Antibody variants against the penicillinase repressor

The target was the penicillinase repressor: MKVSHLTKRENEIMEIFWRSEKPLSSNDICLEAPHISKNTVQAVIRKLLSMNFIEIAGLGYNKNALTREFSPCISQAEYFDNFLVRDTSYELAANFIRQAEDIATLEQIEALIAERKEALQAA

The starting antibody Fv, numbered sequentially along each chain (H: for heavy, L: for light, no prefix for the target), was: VH: QVQLVQSGAEVKKPGASVKVSCKASGYNITNYDFHWVRQAPGQGLEWMGRIKPRLDSTKYAPRLQDRVTMTRDTSTSTVYMELSSLRSEDTAVYYCARGSVIYPRDLAVWGQGTTVTVSS VL: DVVMTQSPLSLPVTLGQPASISCKSSQSLLNSFGNNMLNWFQQRPGQSPRRLIYKASNRASGVPDRFSGSGSGTDFTLKISRVEAEDVGVYYCMQNYDYLLTFGQGTRLEIK

All structures and binding outcomes here were computed predictions, and none was measured in an experiment.

Mutant 1. H:S57V raised the predicted affinity above that of the starting design. The serine, in CDR-H2, had only grazed target residues P23, A57 and S71, whereas valine packed against P23 and A57. Proline and alanine offer small nonpolar surfaces, which probably suited a compact hydrophobic side chain better than a hydroxyl. This mutant became the parent sequence, the best design so far and the basis for the next comparison.

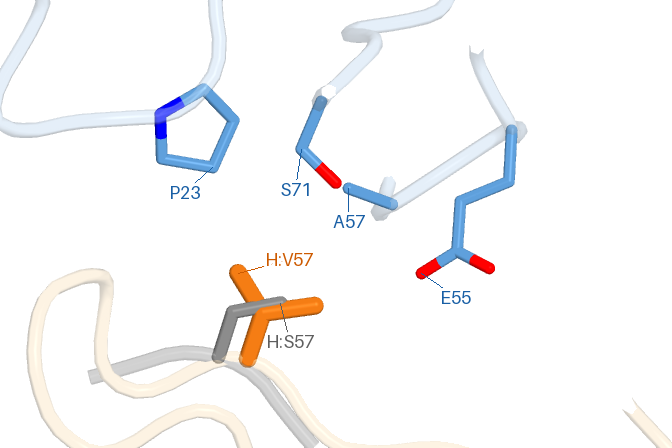
H:S57V is shown with the old side chain in gray, the new one in orange, and target residues P23, E55, A57 and S71 in blue. Here and below, any dashes link polar atoms that lie close in one sampled model; the description keeps to bonds found in a majority of the models.

Mutant 2. With L:S32F, in CDR-L1, predicted affinity was higher. The serine had made a backbone-to-backbone hydrogen bond with target S4. Phenylalanine instead lay against S4, H5, M51 and F53, and elsewhere the backbone of L:Y97 gained a hydrogen bond to N52. Methionine and phenylalanine are good partners for an aromatic ring, and covering them plausibly outweighed the lost bond. The replacement was kept.

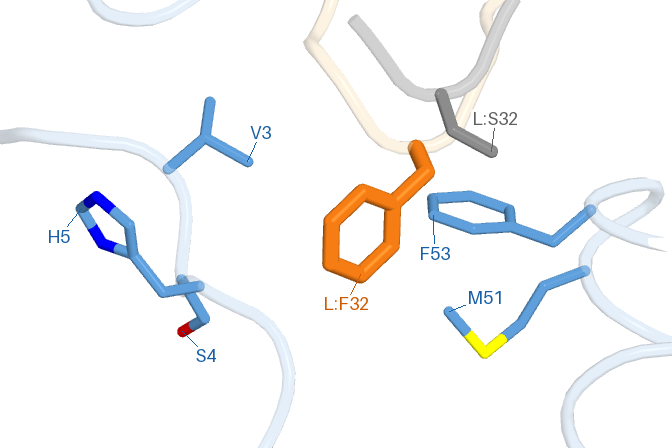
L:S32F is shown beside target residues V3, S4, H5, M51 and F53.

Mutant 3. L:L30V left the predicted affinity about the same. Although this position also lay in CDR-L1, neither leucine nor valine made a lasting contact with the target, so shortening the side chain apparently took nothing from the interface. The parent sequence retained leucine.

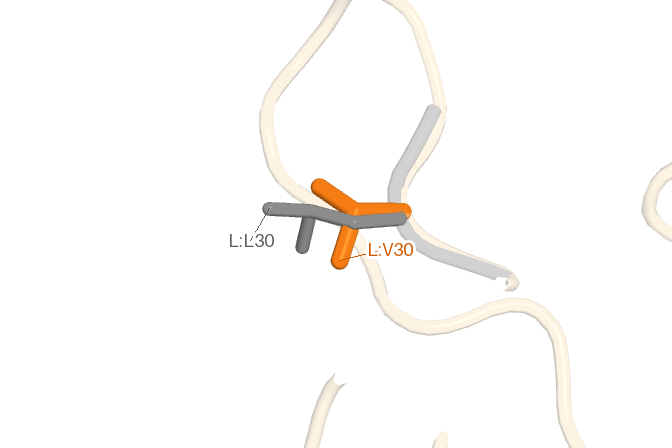
L:L30V is shown with no target residue near enough to be drawn.

Mutant 4. H:I102Y, in CDR-H3, lowered the predicted affinity. Isoleucine had packed against A77, E78 and D81 on a target helix. Tyrosine preserved the backbone hydrogen bond to S75 and the contacts with A77 and D81, but lost E78. The long, flat ring may have fitted this helical surface less closely than a branched aliphatic group, a reminder that a larger side chain need not cover more of the target. The replacement was dropped.

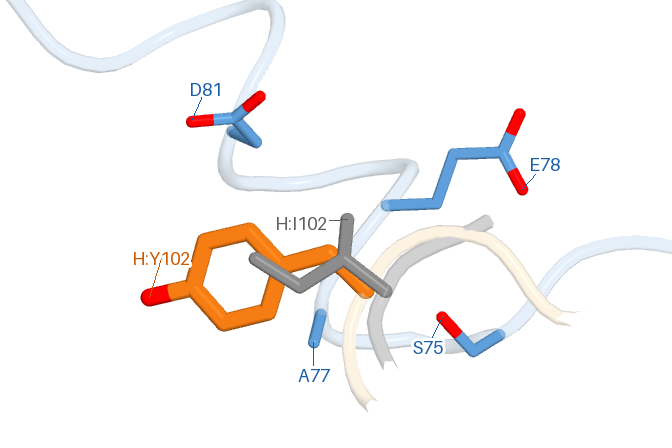
H:I102Y is shown with target residues S75, A77, E78 and D81.

Mutant 5. H:Y103A/L:F33L had about the same predicted affinity as the parent sequence. In CDR-H3, tyrosine had rested against target E78 and hydrogen-bonded to D81, while alanine only brushed E78. In CDR-L1, phenylalanine had sat in a largely hydrophobic patch formed by F53, I74, Y79, N82 and F83. Leucine kept F53, Y79 and N82 and reached V3, but gave up I74 and F83. It may have preserved enough nonpolar contact to stand in for the ring, although the paired replacements left their separate effects uncertain. Neither was kept.

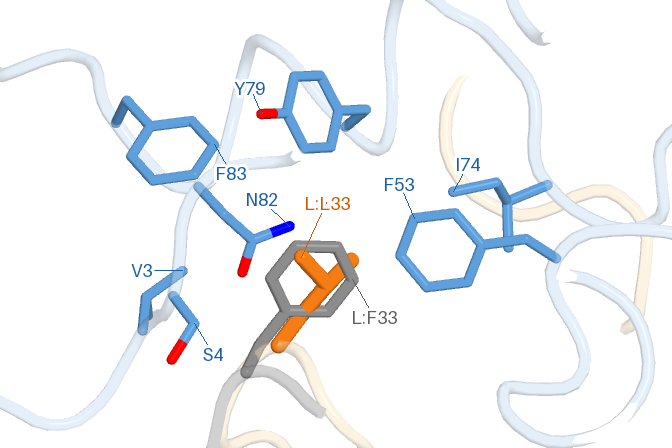
L:F33L is shown among target residues V3, S4, F53, I74, Y79, N82 and F83.

Mutant 6. Predicted affinity rose with L:Y99L, in CDR-L3. Tyrosine had made only glancing contact with target E55, whereas leucine settled against N52 and C73. The heavy chain's contacts also shifted: H:K59 gained a salt bridge with E55 and lost its hydrogen bond to the I56 backbone, and H:V57 lost contact with P23. The benefit could have come from the closer fit of leucine, from the new charge pair, or from both. L:Y99L entered the parent sequence.

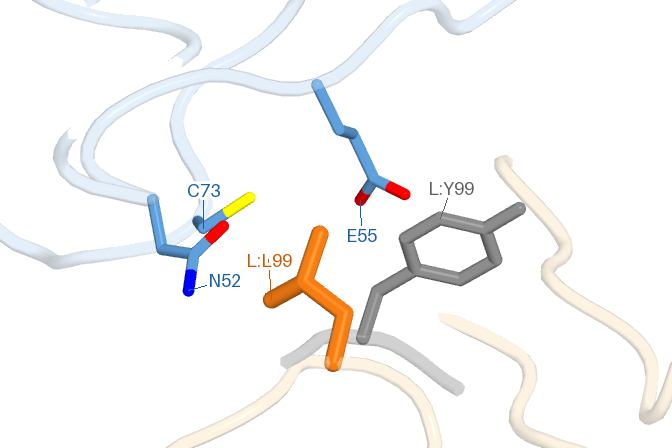
L:Y99L is shown near target residues N52, E55 and C73.

Mutant 7. H:Y103F made no appreciable difference to predicted affinity. Removing the hydroxyl eliminated the hydrogen bond to target D81, while the ring stayed against E78. That bond therefore seemed to contribute little, as often happens when both partners can bond to water instead. Tyrosine stayed in the parent sequence.

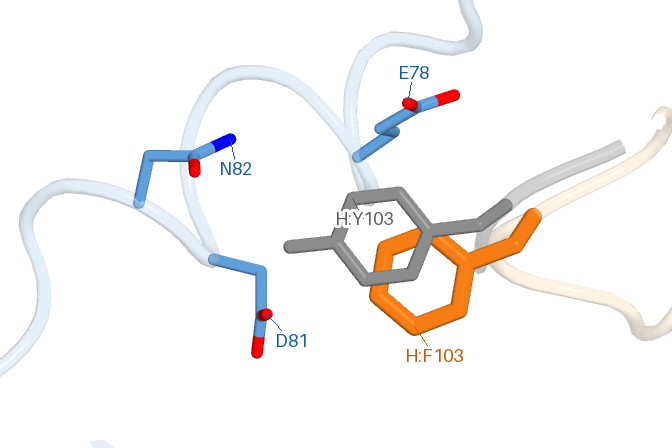
H:Y103F is shown with target residues E78, D81 and N82.

Mutant 8. After H:I102V, predicted affinity was essentially unchanged. Valine touched target A77, E78 and D81 just as isoleucine had. Both residues branch at the beta carbon, so, taken with the tyrosine of mutant 4, this suggested that the helix suited a compact branched shape and did not need isoleucine's extra carbon. The replacement was not carried forward.

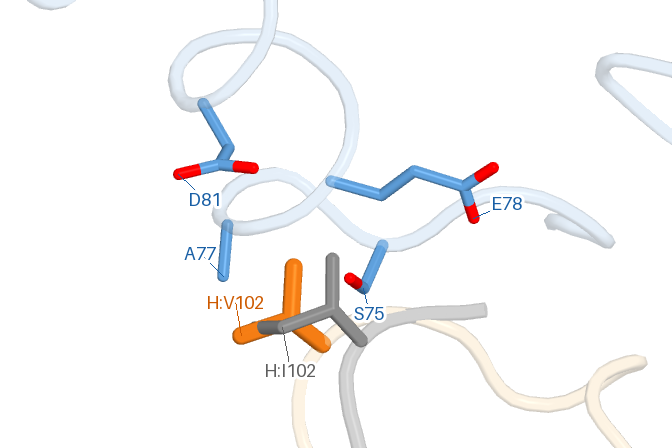
H:I102V is shown beside target residues S75, A77, E78 and D81.

Mutant 9. H:V57S/L:F33Q gave a far lower predicted affinity. Serine exchanged the packing of H:V57 on target A57 for faint contacts with P23, A57 and S71. Glutamine held only N82, losing F53, I74, Y79 and F83. In addition, L:F32 lost H5 and L:L99 lost N52. New hydrogen bonds from H:K52 to the P72 backbone and from the H:I102 backbone to S75, along with contact between H:L55 and P23, did not compensate. Both replacements put polar groups where nonpolar ones had packed, and both probably contributed, though their shares could not be separated. The pair was discarded.

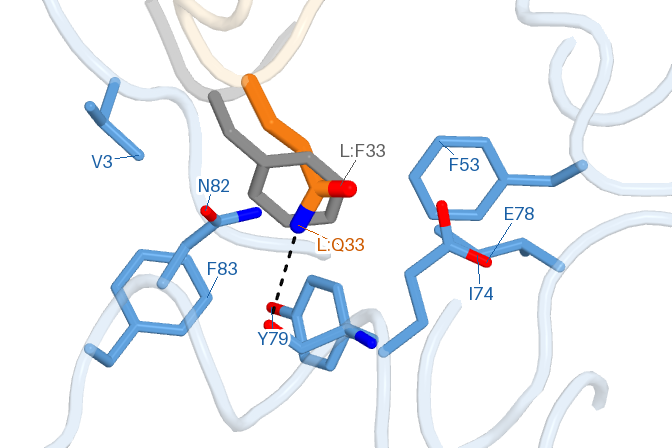
L:F33Q is shown among target residues V3, F53, I74, E78, Y79, N82 and F83.

Mutant 10. For H:L55M/H:P104R, predicted affinity was higher. In CDR-H2, leucine had lain against E21 and K22 of a target loop, and methionine extended that contact to P23. In CDR-H3, proline had skimmed C73 and E78, while arginine found no stable partner on the target. The longer, flexible methionine offered the more visible explanation, but removing a proline can also alter how a loop sits, and neither replacement was tested alone. Both joined the parent sequence.

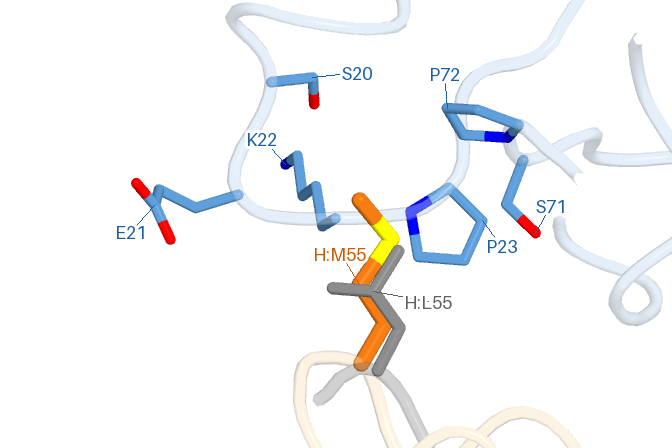
H:L55M is shown with target residues S20, E21, K22, P23, S71 and P72.

Mutant 11. H:R50Y/L:S61T left predicted affinity roughly level. In CDR-H2, the arginine's salt bridge with target E55 became a hydrogen bond from tyrosine, and H:K52 formed a salt bridge with that same glutamate. In CDR-L2, threonine kept the serine's hydrogen bond to R116 and added packing against R116 and A119. The lysine may have covered for the missing arginine, or a loss at one site may have offset a gain at the other. Neither replacement was adopted.

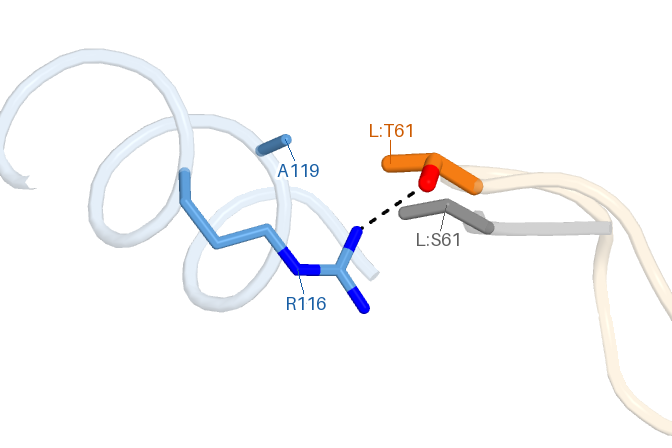
L:S61T is shown next to target residues R116 and A119.

Mutant 12. Predicted affinity held steady with L:Y97F. This CDR-L3 residue bonded to target N52 through its backbone, so the bond survived removal of the side-chain hydroxyl. A new contact between L:L30 and target M1 brought no evident benefit. The parent sequence stayed as it was.

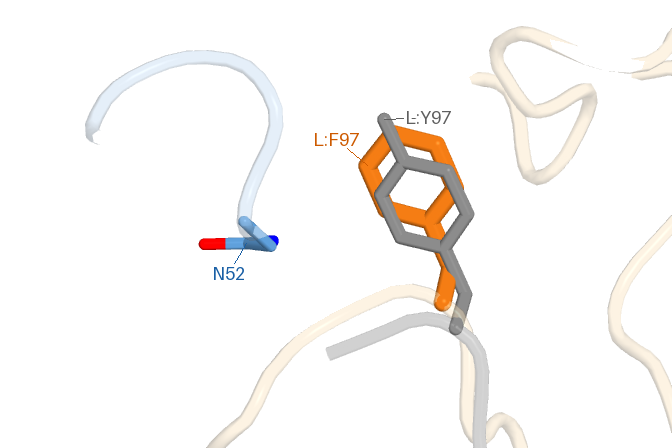
L:Y97F is shown with target residue N52.

Mutant 13. H:Y103T also produced little change in predicted affinity. Tyrosine had packed against target E78 and D81 and hydrogen-bonded to D81, whereas threonine kept only the E78 contact. Together with the alanine and phenylalanine variants, this suggested that neither the ring nor its bond to D81 was essential. Threonine was not retained.

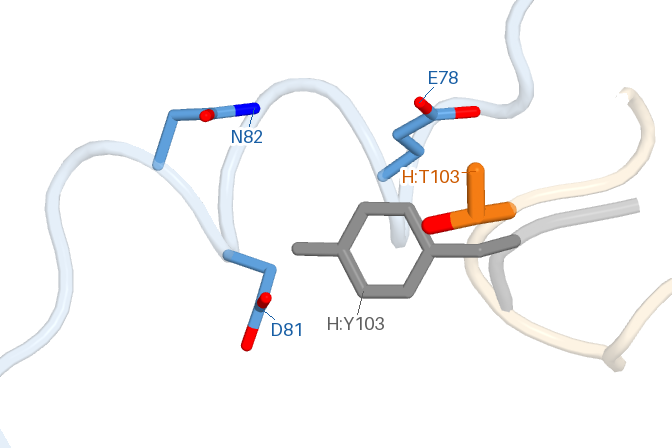
H:Y103T is shown beside target residues E78, D81 and N82.

Mutant 14. L:L99V roughly matched the parent sequence in predicted affinity. The shorter valine stayed against target C73 but no longer reached N52. Elsewhere, H:K59 regained its hydrogen bond to the I56 backbone and H:M55 lost P23. Leucine and valine shared the packing on C73 that tyrosine had lacked, so this may have been the more useful contact. Leucine remained in place.

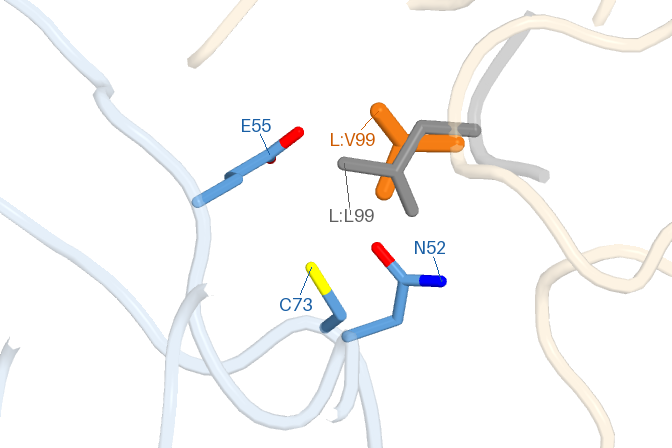
L:L99V is shown near target residues N52, E55 and C73.

Mutant 15. With H:R54P, in CDR-H2, predicted affinity hardly moved. Arginine had only grazed target E21, and proline packed against it. H:K52 also gained a salt bridge with E55 and a hydrogen bond to the P72 backbone. These added contacts did not explain the flat result, and the replacement was set aside.

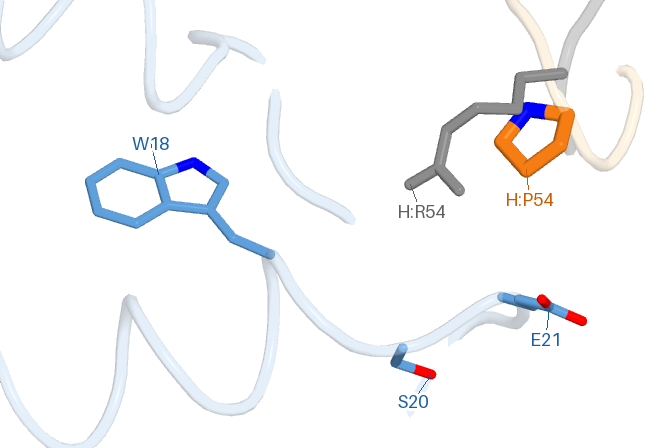
H:R54P is shown with target residues W18, S20 and E21.

Mutant 16. Predicted affinity fell with H:R54H/L:F33I. Histidine, like arginine, made only marginal contact with target E21. Isoleucine kept F53 and N82 but lost I74, Y79 and F83. Packing of H:Y103 on D81 and of L:F32 on target L6 also disappeared, while the H:I102 backbone gained a hydrogen bond to S75. Poorer filling of the hydrophobic patch was a plausible cause, since the leucine of mutant 5 had still reached Y79, but an effect of the histidine could not be excluded. Both replacements were dropped.

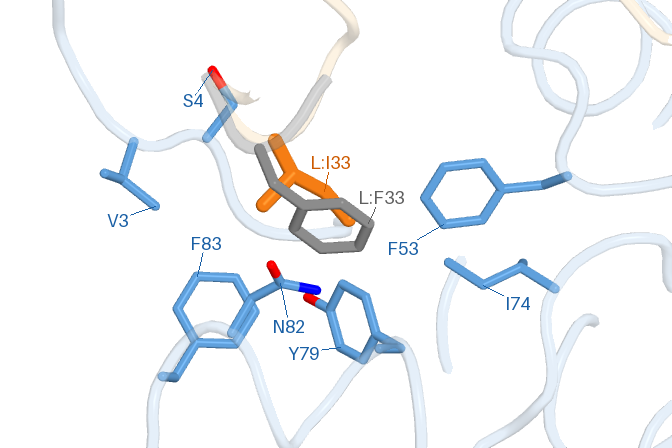
L:F33I is shown among target residues V3, S4, F53, I74, Y79, N82 and F83.

Mutant 17. H:N31F, in CDR-H1, was neutral for predicted affinity. Neither asparagine nor phenylalanine held a persistent contact with the target. Unlike the ring introduced by L:S32F, this one apparently had no target surface to cover, and it was not kept.

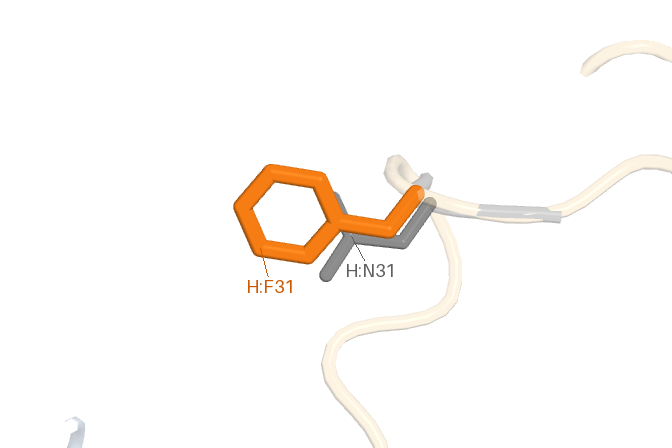
H:N31F is shown with no target residue close enough to appear.

The best design overall was mutant 10, which carried H:L55M/H:S57V/H:P104R/L:S32F/L:Y99L. Its predicted affinity was far higher than that of the starting design, and its interface was modelled with moderate confidence.

Its sequence was: VH: QVQLVQSGAEVKKPGASVKVSCKASGYNITNYDFHWVRQAPGQGLEWMGRIKPRMDVTKYAPRLQDRVTMTRDTSTSTVYMELSSLRSEDTAVYYCARGSVIYRRDLAVWGQGTTVTVSS VL: DVVMTQSPLSLPVTLGQPASISCKSSQSLLNFFGNNMLNWFQQRPGQSPRRLIYKASNRASGVPDRFSGSGSGTDFTLKISRVEAEDVGVYYCMQNYDLLLTFGQGTRLEIK

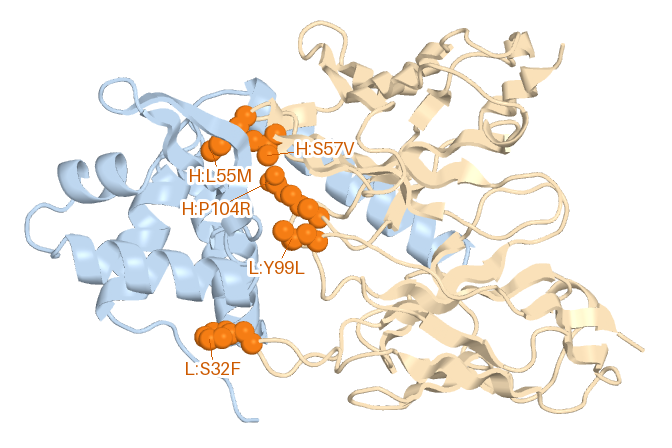
The whole final complex is shown with the target in pale blue, the binder in pale orange, and side chains that differ from the start as orange spheres.

Across the series, the predictions favored nonpolar side chains shaped to the target surface they faced. In the light chain, this meant an aromatic ring at L:32, against M51, F53 and the target's N-terminal segment, and phenylalanine at L:33, in the patch around F53, I74, Y79 and F83. Leucine was tolerated at L:33 in a double mutant. At L:99, an aliphatic residue against C73 was preferred to tyrosine, with leucine and valine about equal.

In the heavy chain, the predictions favored valine at H:57 against A57, isoleucine or valine at H:102 against the helix bearing A77 and E78, and methionine at H:55 along E21 to P23, the last tested only with H:P104R. Polar contacts completed the modelled interface: H:R50 and H:K59 paired with E55, L:N35 bonded to N82, L:S61 to R116, and the L:Y97 backbone to N52, though their individual worth was not established. H:103 accepted varied side chains, and replacements that did not reach the target, at L:30 and H:31, brought no predicted gain. The predictions argued against a bulky tyrosine at H:102, against isoleucine at L:33, at least alongside H:R54H, and most strongly against making L:33 and H:57 polar together.